The binder covered a patch of β-strands and neighbouring loops on a HicA family toxin, part of a type II toxin-antitoxin system from the Parcubacteria group. This surface mixed nonpolar side chains with charged ones and exposed backbone.

Target sequence: MPEEDKIQRKELWRSLNNVRQGDWEKAGKRLGLDVFRYYGKGDHYVIRDPAYPDPSDYRGLITTVDKALNKISNQKIFKQILNCGIPEDNIWRALKMLK

Starting minibinder, 94 residues long: SNDFIDLYKEYRERLKKAKTKKEKIDVLQDILKKLKALLKSESGKKLSKKSKKEIEDDVKNATDDLNNPEKKGITVREMIEIVTLILVKAIENA

Predicted structure:
């Protein structure tokens, strides 16, 4: 089944257009994930599972966060973090969208 | 088998054996050269025009960064992650 069918906070899901690259960096750190900033062309972050510290190991790659984000790209990032087994509300709290 | 997967496996094996910063940079440079060649080969035809162009641009940018990593403040770890991302993108889009 599509992973979207498991989102419980539908109002927050529909409002993901307001999330910026820096919000994801902070959320990743609050969730205890490894967050790396790349300063090359296209400036982006990589969010990785700390269980796989080797940067060449594809199993640790959770998602990338580009500088230009929209609702669809933010929803993709959210789903990729959710698919790691992190509870949905932990992600909302890490984004400061839920108390 | 998928040639991009085979290149990724070679990449991982060679990185495990590389002990110095220079050895790791040499691996990264050679892997990008091989990836550039694969993109021009029959393997590259498995990619859409858009994906191929994006990956080719990524390869060029990463190659440029490797030529001047300390000037841009980019670490070897960052370059490893960049090259890994490019290979995964090629694997996923082929």

All structures and outcomes described here were computed, and none was checked by experiment.

At the start, the binder's first helix set Tyr8, Tyr11 and Arg12 against the target segment from Asp54 to Tyr58. Its fifth helix met the same segment and extended across target Phe36, Tyr38, Arg48, Leu61 and Thr64.

The first round made the change D58H in the binder's fourth helix, where Asp58 had no lasting contact with the target. Incorporating it was predicted to boost affinity, and the variant became the current lead. His58 made no stable contact either, but binder Asp65 gained hydrogen bonds to target Tyr38 and the backbone of Lys41, and binder Ile74 settled against target Gly40. Binder Glu81 lost its hold on target Tyr38. The benefit was probably indirect, perhaps a small adjustment in how the helix lay.

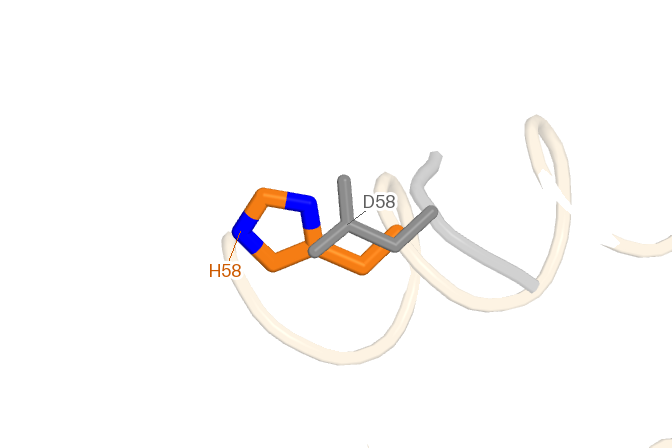
The D58H site, with the old side chain gray and the new one orange; target residues, blue in close-ups, were too distant to be drawn. Only one of the repeated predictions is pictured each time, with dashes for its possible hydrogen bonds; the discussion ignores those that don't recur across predictions.

Next, L15F enlarged a first-helix leucine that only grazed target Ser56. Once this change was made, the modelled interaction was undermined, and leucine was kept. Phe15 also just brushed Ser56, so the contacts did not explain the loss.

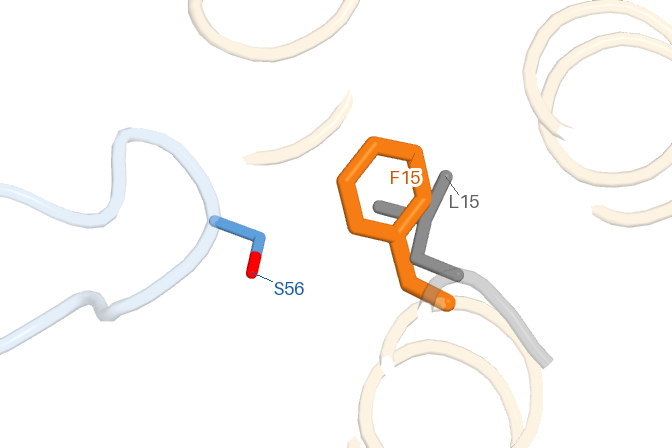
L15F beside target Ser56.

E81V replaced a fifth-helix glutamate that, in the current lead, rested against target Phe36 and Pro55. The prediction was an improvement, and the change was carried forward with D58H. Val81 lay against target Phe36, Val46 and Arg48, all on strands. Binder Arg77 was no longer near the like charge of target Arg48, while binder Ile74 and Glu78 lost contact with target Gly40 and Tyr38, respectively. A compact nonpolar side chain probably suited this patch better than a carboxylate, which is costly to remove from water.

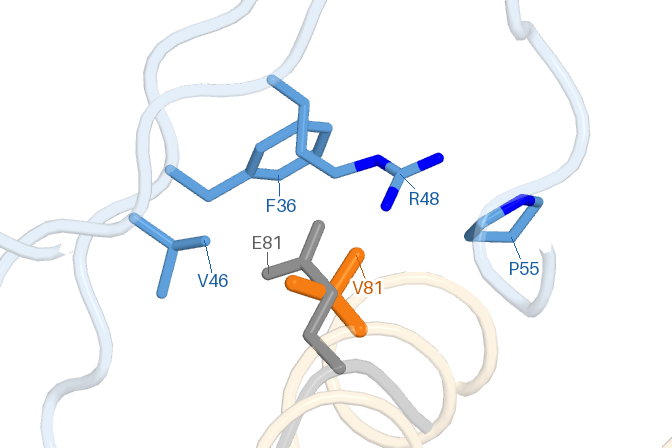
E81V with target Phe36, Val46, Arg48 and Pro55.

Y8W altered a first-helix tyrosine that leaned on target Tyr58 and hydrogen-bonded to the backbone of Ser56 and Tyr58. The computed effect on affinity was strongly detrimental, and the change was discarded. Trp8 still touched Tyr58, but the hydrogen bonds were gone. The larger indole apparently could not stand in for a well-placed hydroxyl.

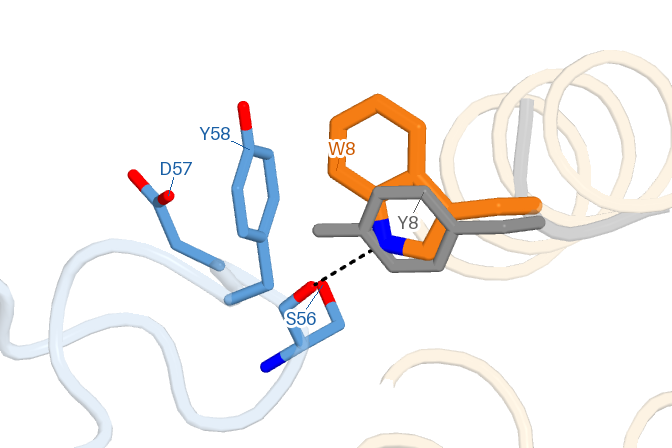
Y8W with target Ser56, Asp57 and Tyr58.

Y8V exchanged the same tyrosine, with its ring contact and backbone hydrogen bonds, for a small branched residue. Introducing valine gave looser predicted binding, so tyrosine stayed. Val8 kept the contact with target Tyr58, which binder Thr84 now also reached, but again the hydrogen bonds disappeared. That both a larger and a smaller residue fell short suggested that nonpolar contact alone was insufficient here.

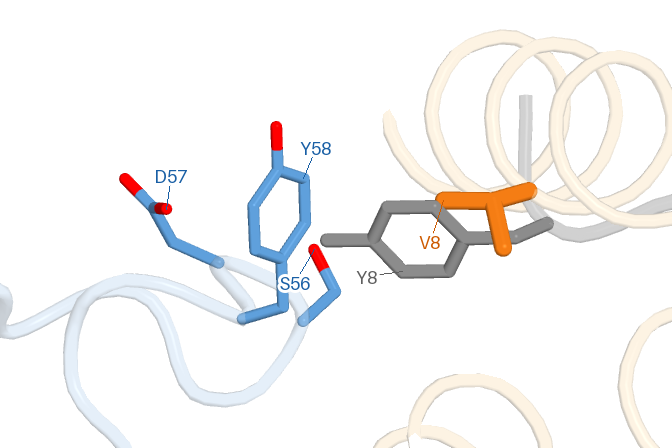
Y8V with target Ser56, Asp57 and Tyr58.

E78A shortened a fifth-helix glutamate that made only glancing contact with target Phe36. Predicted binding worsened greatly, and the current lead stood. The variant could not be placed on the target with confidence, so its contacts could not be interpreted. The slight contact made by Glu78 did not account for so large an effect.

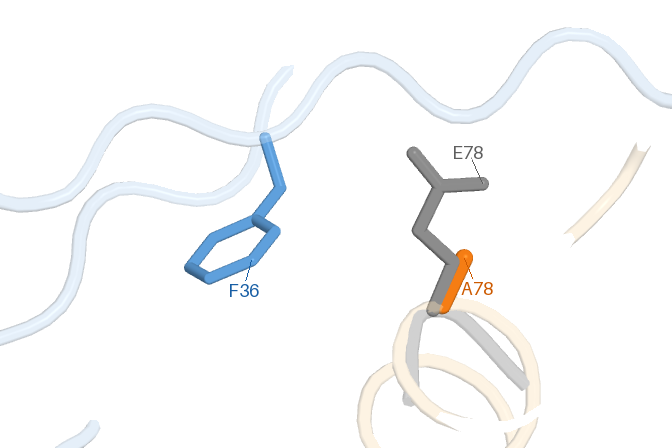
E78A near target Phe36, with the variant superimposed on the earlier design's pose.

In the fourth helix, N61K replaced an asparagine lying against target Lys41. Incorporating lysine was not expected to alter affinity appreciably, and it was not adopted. Lys61 met target Gly40 instead, apparently trading one loop contact for another of similar value.

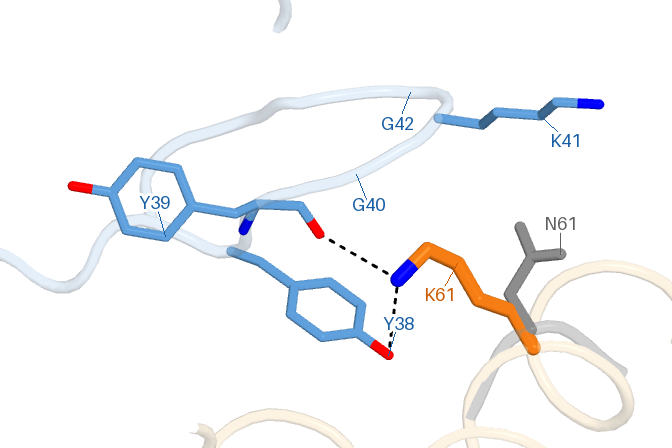
N61K beside the target loop from Tyr38 to Gly42.

V81L added a carbon to the binder valine seated on target Phe36, Val46 and Arg48. With leucine in place, the modelled interaction was weakened, and valine was retained. Leu81 touched Phe36 and Pro55, as glutamate had. Binder Arg12 gained a salt bridge to target Asp57, but binder Val88 parted from target Tyr58 and Leu61, and binder Asn61 from target Lys41. Longer side chains seemed to fit the strand patch poorly, even when nonpolar.

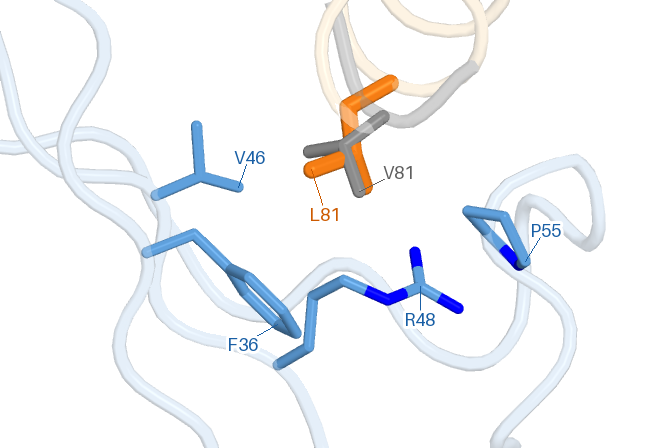
V81L with target Phe36, Val46, Arg48 and Pro55.

One turn along the fifth helix, L85M replaced a leucine that contacted target Leu61 and Thr64. The result was a predicted improvement, and L85M joined D58H and E81V in the current lead. Met85 had the same partners, and the only new feature was a presumably unfavorable approach of binder Glu54 to target Asp66. The contacts thus offered no clear reason, although flexible, unbranched methionine may have followed the surface more closely.

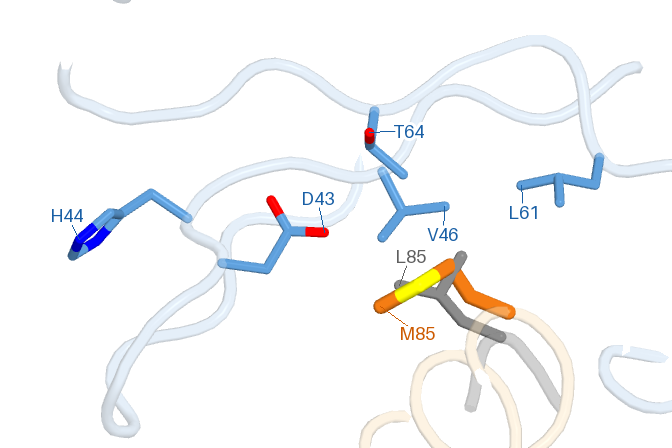
L85M with target Asp43, His44, Val46, Leu61 and Thr64.

I74V trimmed a binder loop residue that was once again resting on target Gly40. Essentially no effect on affinity was predicted, and isoleucine remained. Val74 touched target Tyr38 instead, suggesting that either branched side chain could find a comparable contact along this loop.

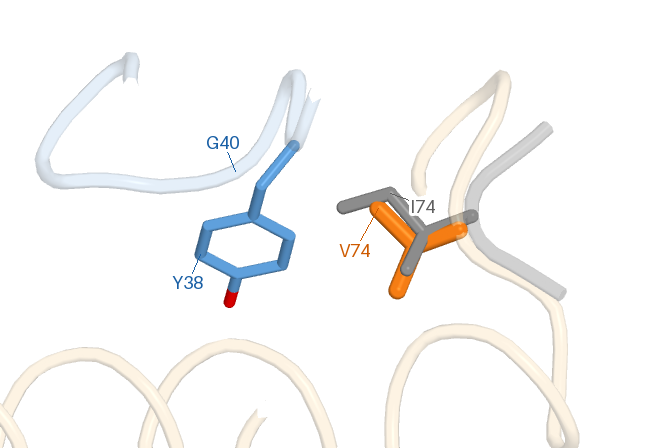
I74V with target Tyr38 and Gly40.

Y11L removed a first-helix aromatic ring that lay against target Ser56. Introducing leucine led to looser computed binding, and the change was dropped. Leu11 had no persistent target contact, and binder Thr84 lost its hydrogen bond to the backbone of target Pro55. Binder Val81 gained contact with Pro55, and binder Glu54 drew away from target Asp66. The ring probably helped to seat the target loop against both helices.

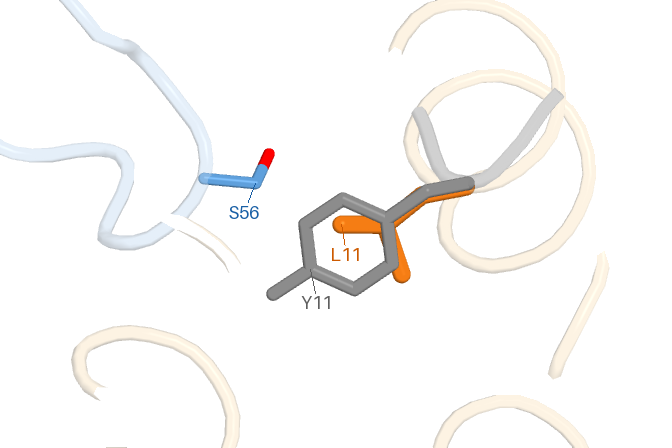
Y11L beside target Ser56.

R77L replaced a fifth-helix arginine that hydrogen-bonded to the backbone of target Pro53 and touched Pro55. Predicted binding held steady, and the current lead was kept. Leu77 lay against target Phe36 and Pro55, while binder Asp65 gained contact with target Gly40. The added packing may have offset the missing hydrogen bond.

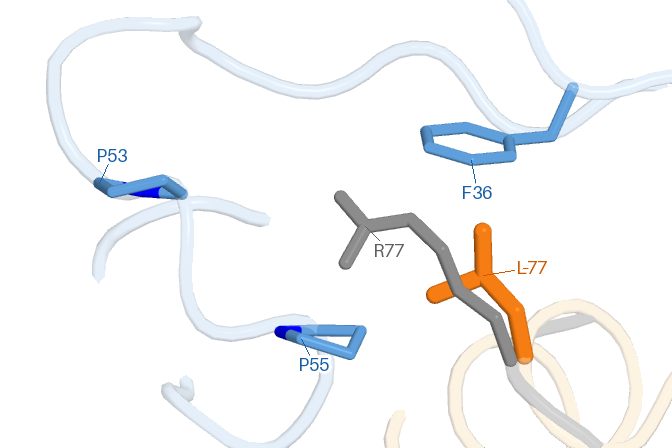
R77L with target Phe36, Pro53 and Pro55.

R12V removed a first-helix arginine that formed a salt bridge with target Asp54, hydrogen-bonded to Ser56 and lay along Ser56 and Asp57. Incorporating valine left predicted affinity about the same, and it was not carried forward. Val12 scarcely reached Ser56, and binder Asp65 picked up target Gly40. The arginine's polar interactions may have been worth little overall, as often happens where water competes for the same groups.

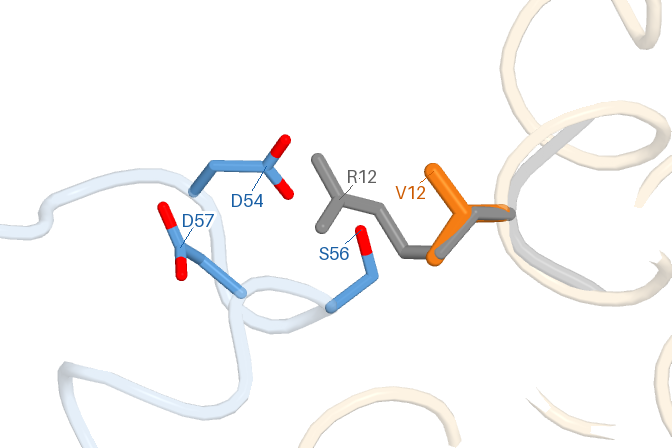
R12V with target Asp54, Ser56 and Asp57.

T84N changed a fifth-helix threonine that hydrogen-bonded to the backbone of target Pro55 and pressed against Ser56. Once it was made, the modelled interaction was severely undermined, so threonine stayed. Asn84 found no stable partner, and the binder shifted on the target, with binder Glu54 no longer near target Asp66. Although asparagine can also form hydrogen bonds, its different reach and shape probably did not match this stretch of backbone.

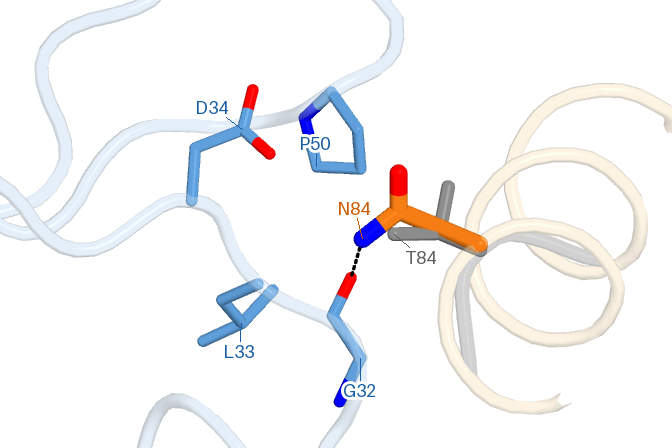
T84N with target Gly32, Leu33, Asp34 and Pro50, the earlier binder superimposed on the new pose.

D65N neutralized the fourth-helix aspartate that hydrogen-bonded to target Tyr38 and the backbone of Lys41. The prediction showed no real difference from the current lead, which was retained. Asn65 bonded to the backbone of target Tyr39, while binder His58 took up a hydrogen bond to target Tyr38 and touched His44. Binder Asn61 moved from target Lys41 to Tyr38, and binder Lys60 was no longer close to that target lysine. This polar network seemed able to rearrange at little cost.

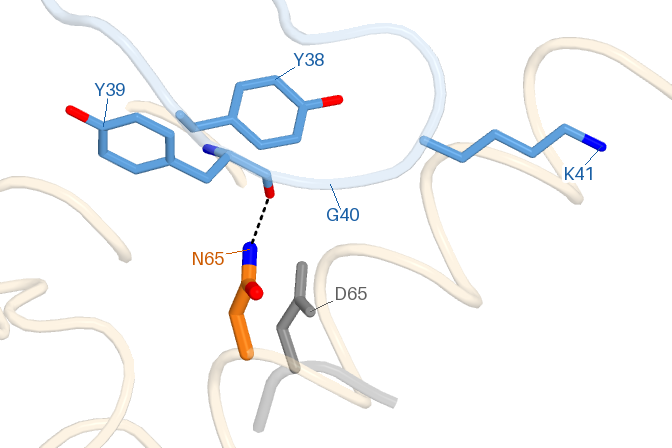
D65N with target Tyr38, Tyr39, Gly40 and Lys41.

M85Q put a polar side chain of similar length in place of the binder methionine on target Leu61 and Thr64. The expected effect on affinity was detrimental, and methionine was kept. Gln85 touched the same residues, binder Arg77 gained contact with target Phe36, and binder Glu54 left the vicinity of target Asp66. An amide was probably a poorer neighbour for Leu61, implying that methionine offered nonpolar character as well as flexibility.

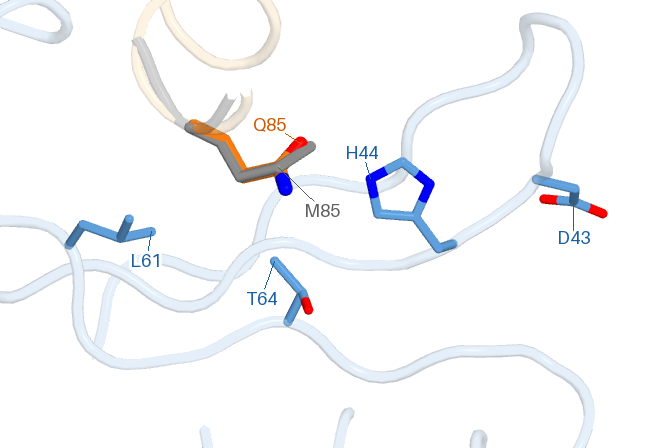
M85Q with target Asp43, His44, Leu61 and Thr64.

E92Q removed a charge near the end of the fifth helix, where Glu92 had no regular contact with the target. Introducing glutamine gave steady predicted binding, and the current lead stood. Gln92 likewise did not engage the target, which probably explained the indifference.

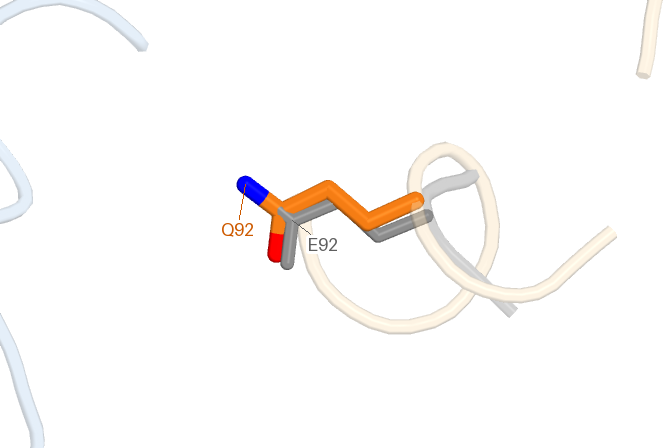
The E92Q site, with no target residue near enough to be drawn.

R77Q returned to the binder arginine that bonded to the backbone of target Pro53 and rested on Pro55. Computed binding was essentially unchanged, and arginine remained. Gln77 touched target Phe36, while binder Asp64, Asp65 and Ile82 gained contacts with target Lys41, Gly40 and His44, respectively. Together with R77L, this suggested that the arginine's charge and hydrogen bond were replaceable.

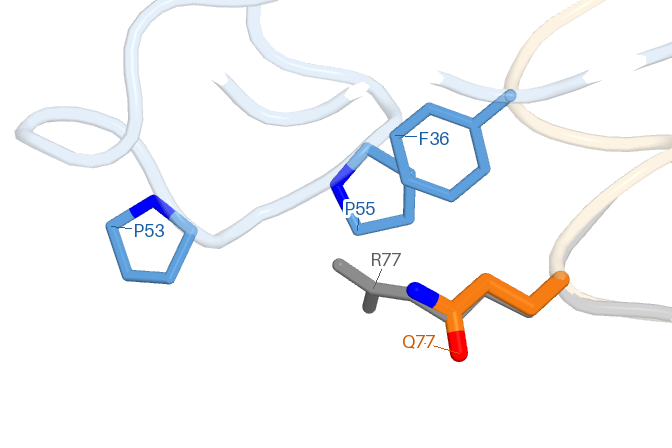
R77Q with target Phe36, Pro53 and Pro55.

The best design overall carried D58H, E81V and L85M. It was predicted to bind far better than the starting design, and its interface was modelled with confidence.

Final sequence: SNDFIDLYKEYRERLKKAKTKKEKIDVLQDILKKLKALLKSESGKKLSKKSKKEIEDHVKNATDDLNNPEKKGITVREMIVIVTMILVKAIENA

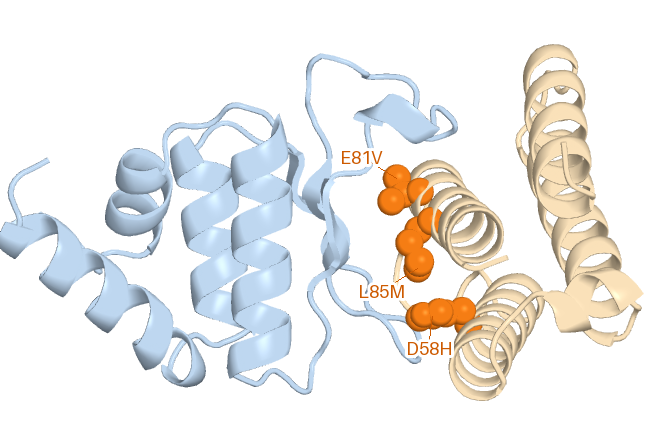
The whole final complex, with the target pale blue, the binder pale orange and the side chains that differ from the start as orange spheres.

Taken together, the predictions favored a binder that held the target's Pro55 to Tyr58 segment through its backbone. Binder Tyr8 and Thr84 supplied the hydroxyls for this, with the ring of Tyr11 lying against target Ser56. Nearby, they favored nonpolar side chains of particular shapes: a compact valine at binder position 81 for target Phe36, Val46 and Arg48, and a flexible methionine at position 85 for target Leu61 and Thr64. Histidine was preferred to aspartate at binder position 58, apparently indirectly, while positions 12, 61, 65, 74, 77 and 92 tolerated the substitutions tried.

The predictions argued against replacing binder Leu15 with phenylalanine or Glu78 with alanine, for reasons the contacts did not reveal. At the centre of the interface, they disfavored a longer or charged residue at binder position 81, a polar amide at 85, and the loss of the ring at 11 or of the hydroxyl-bearing side chains at 8 and 84.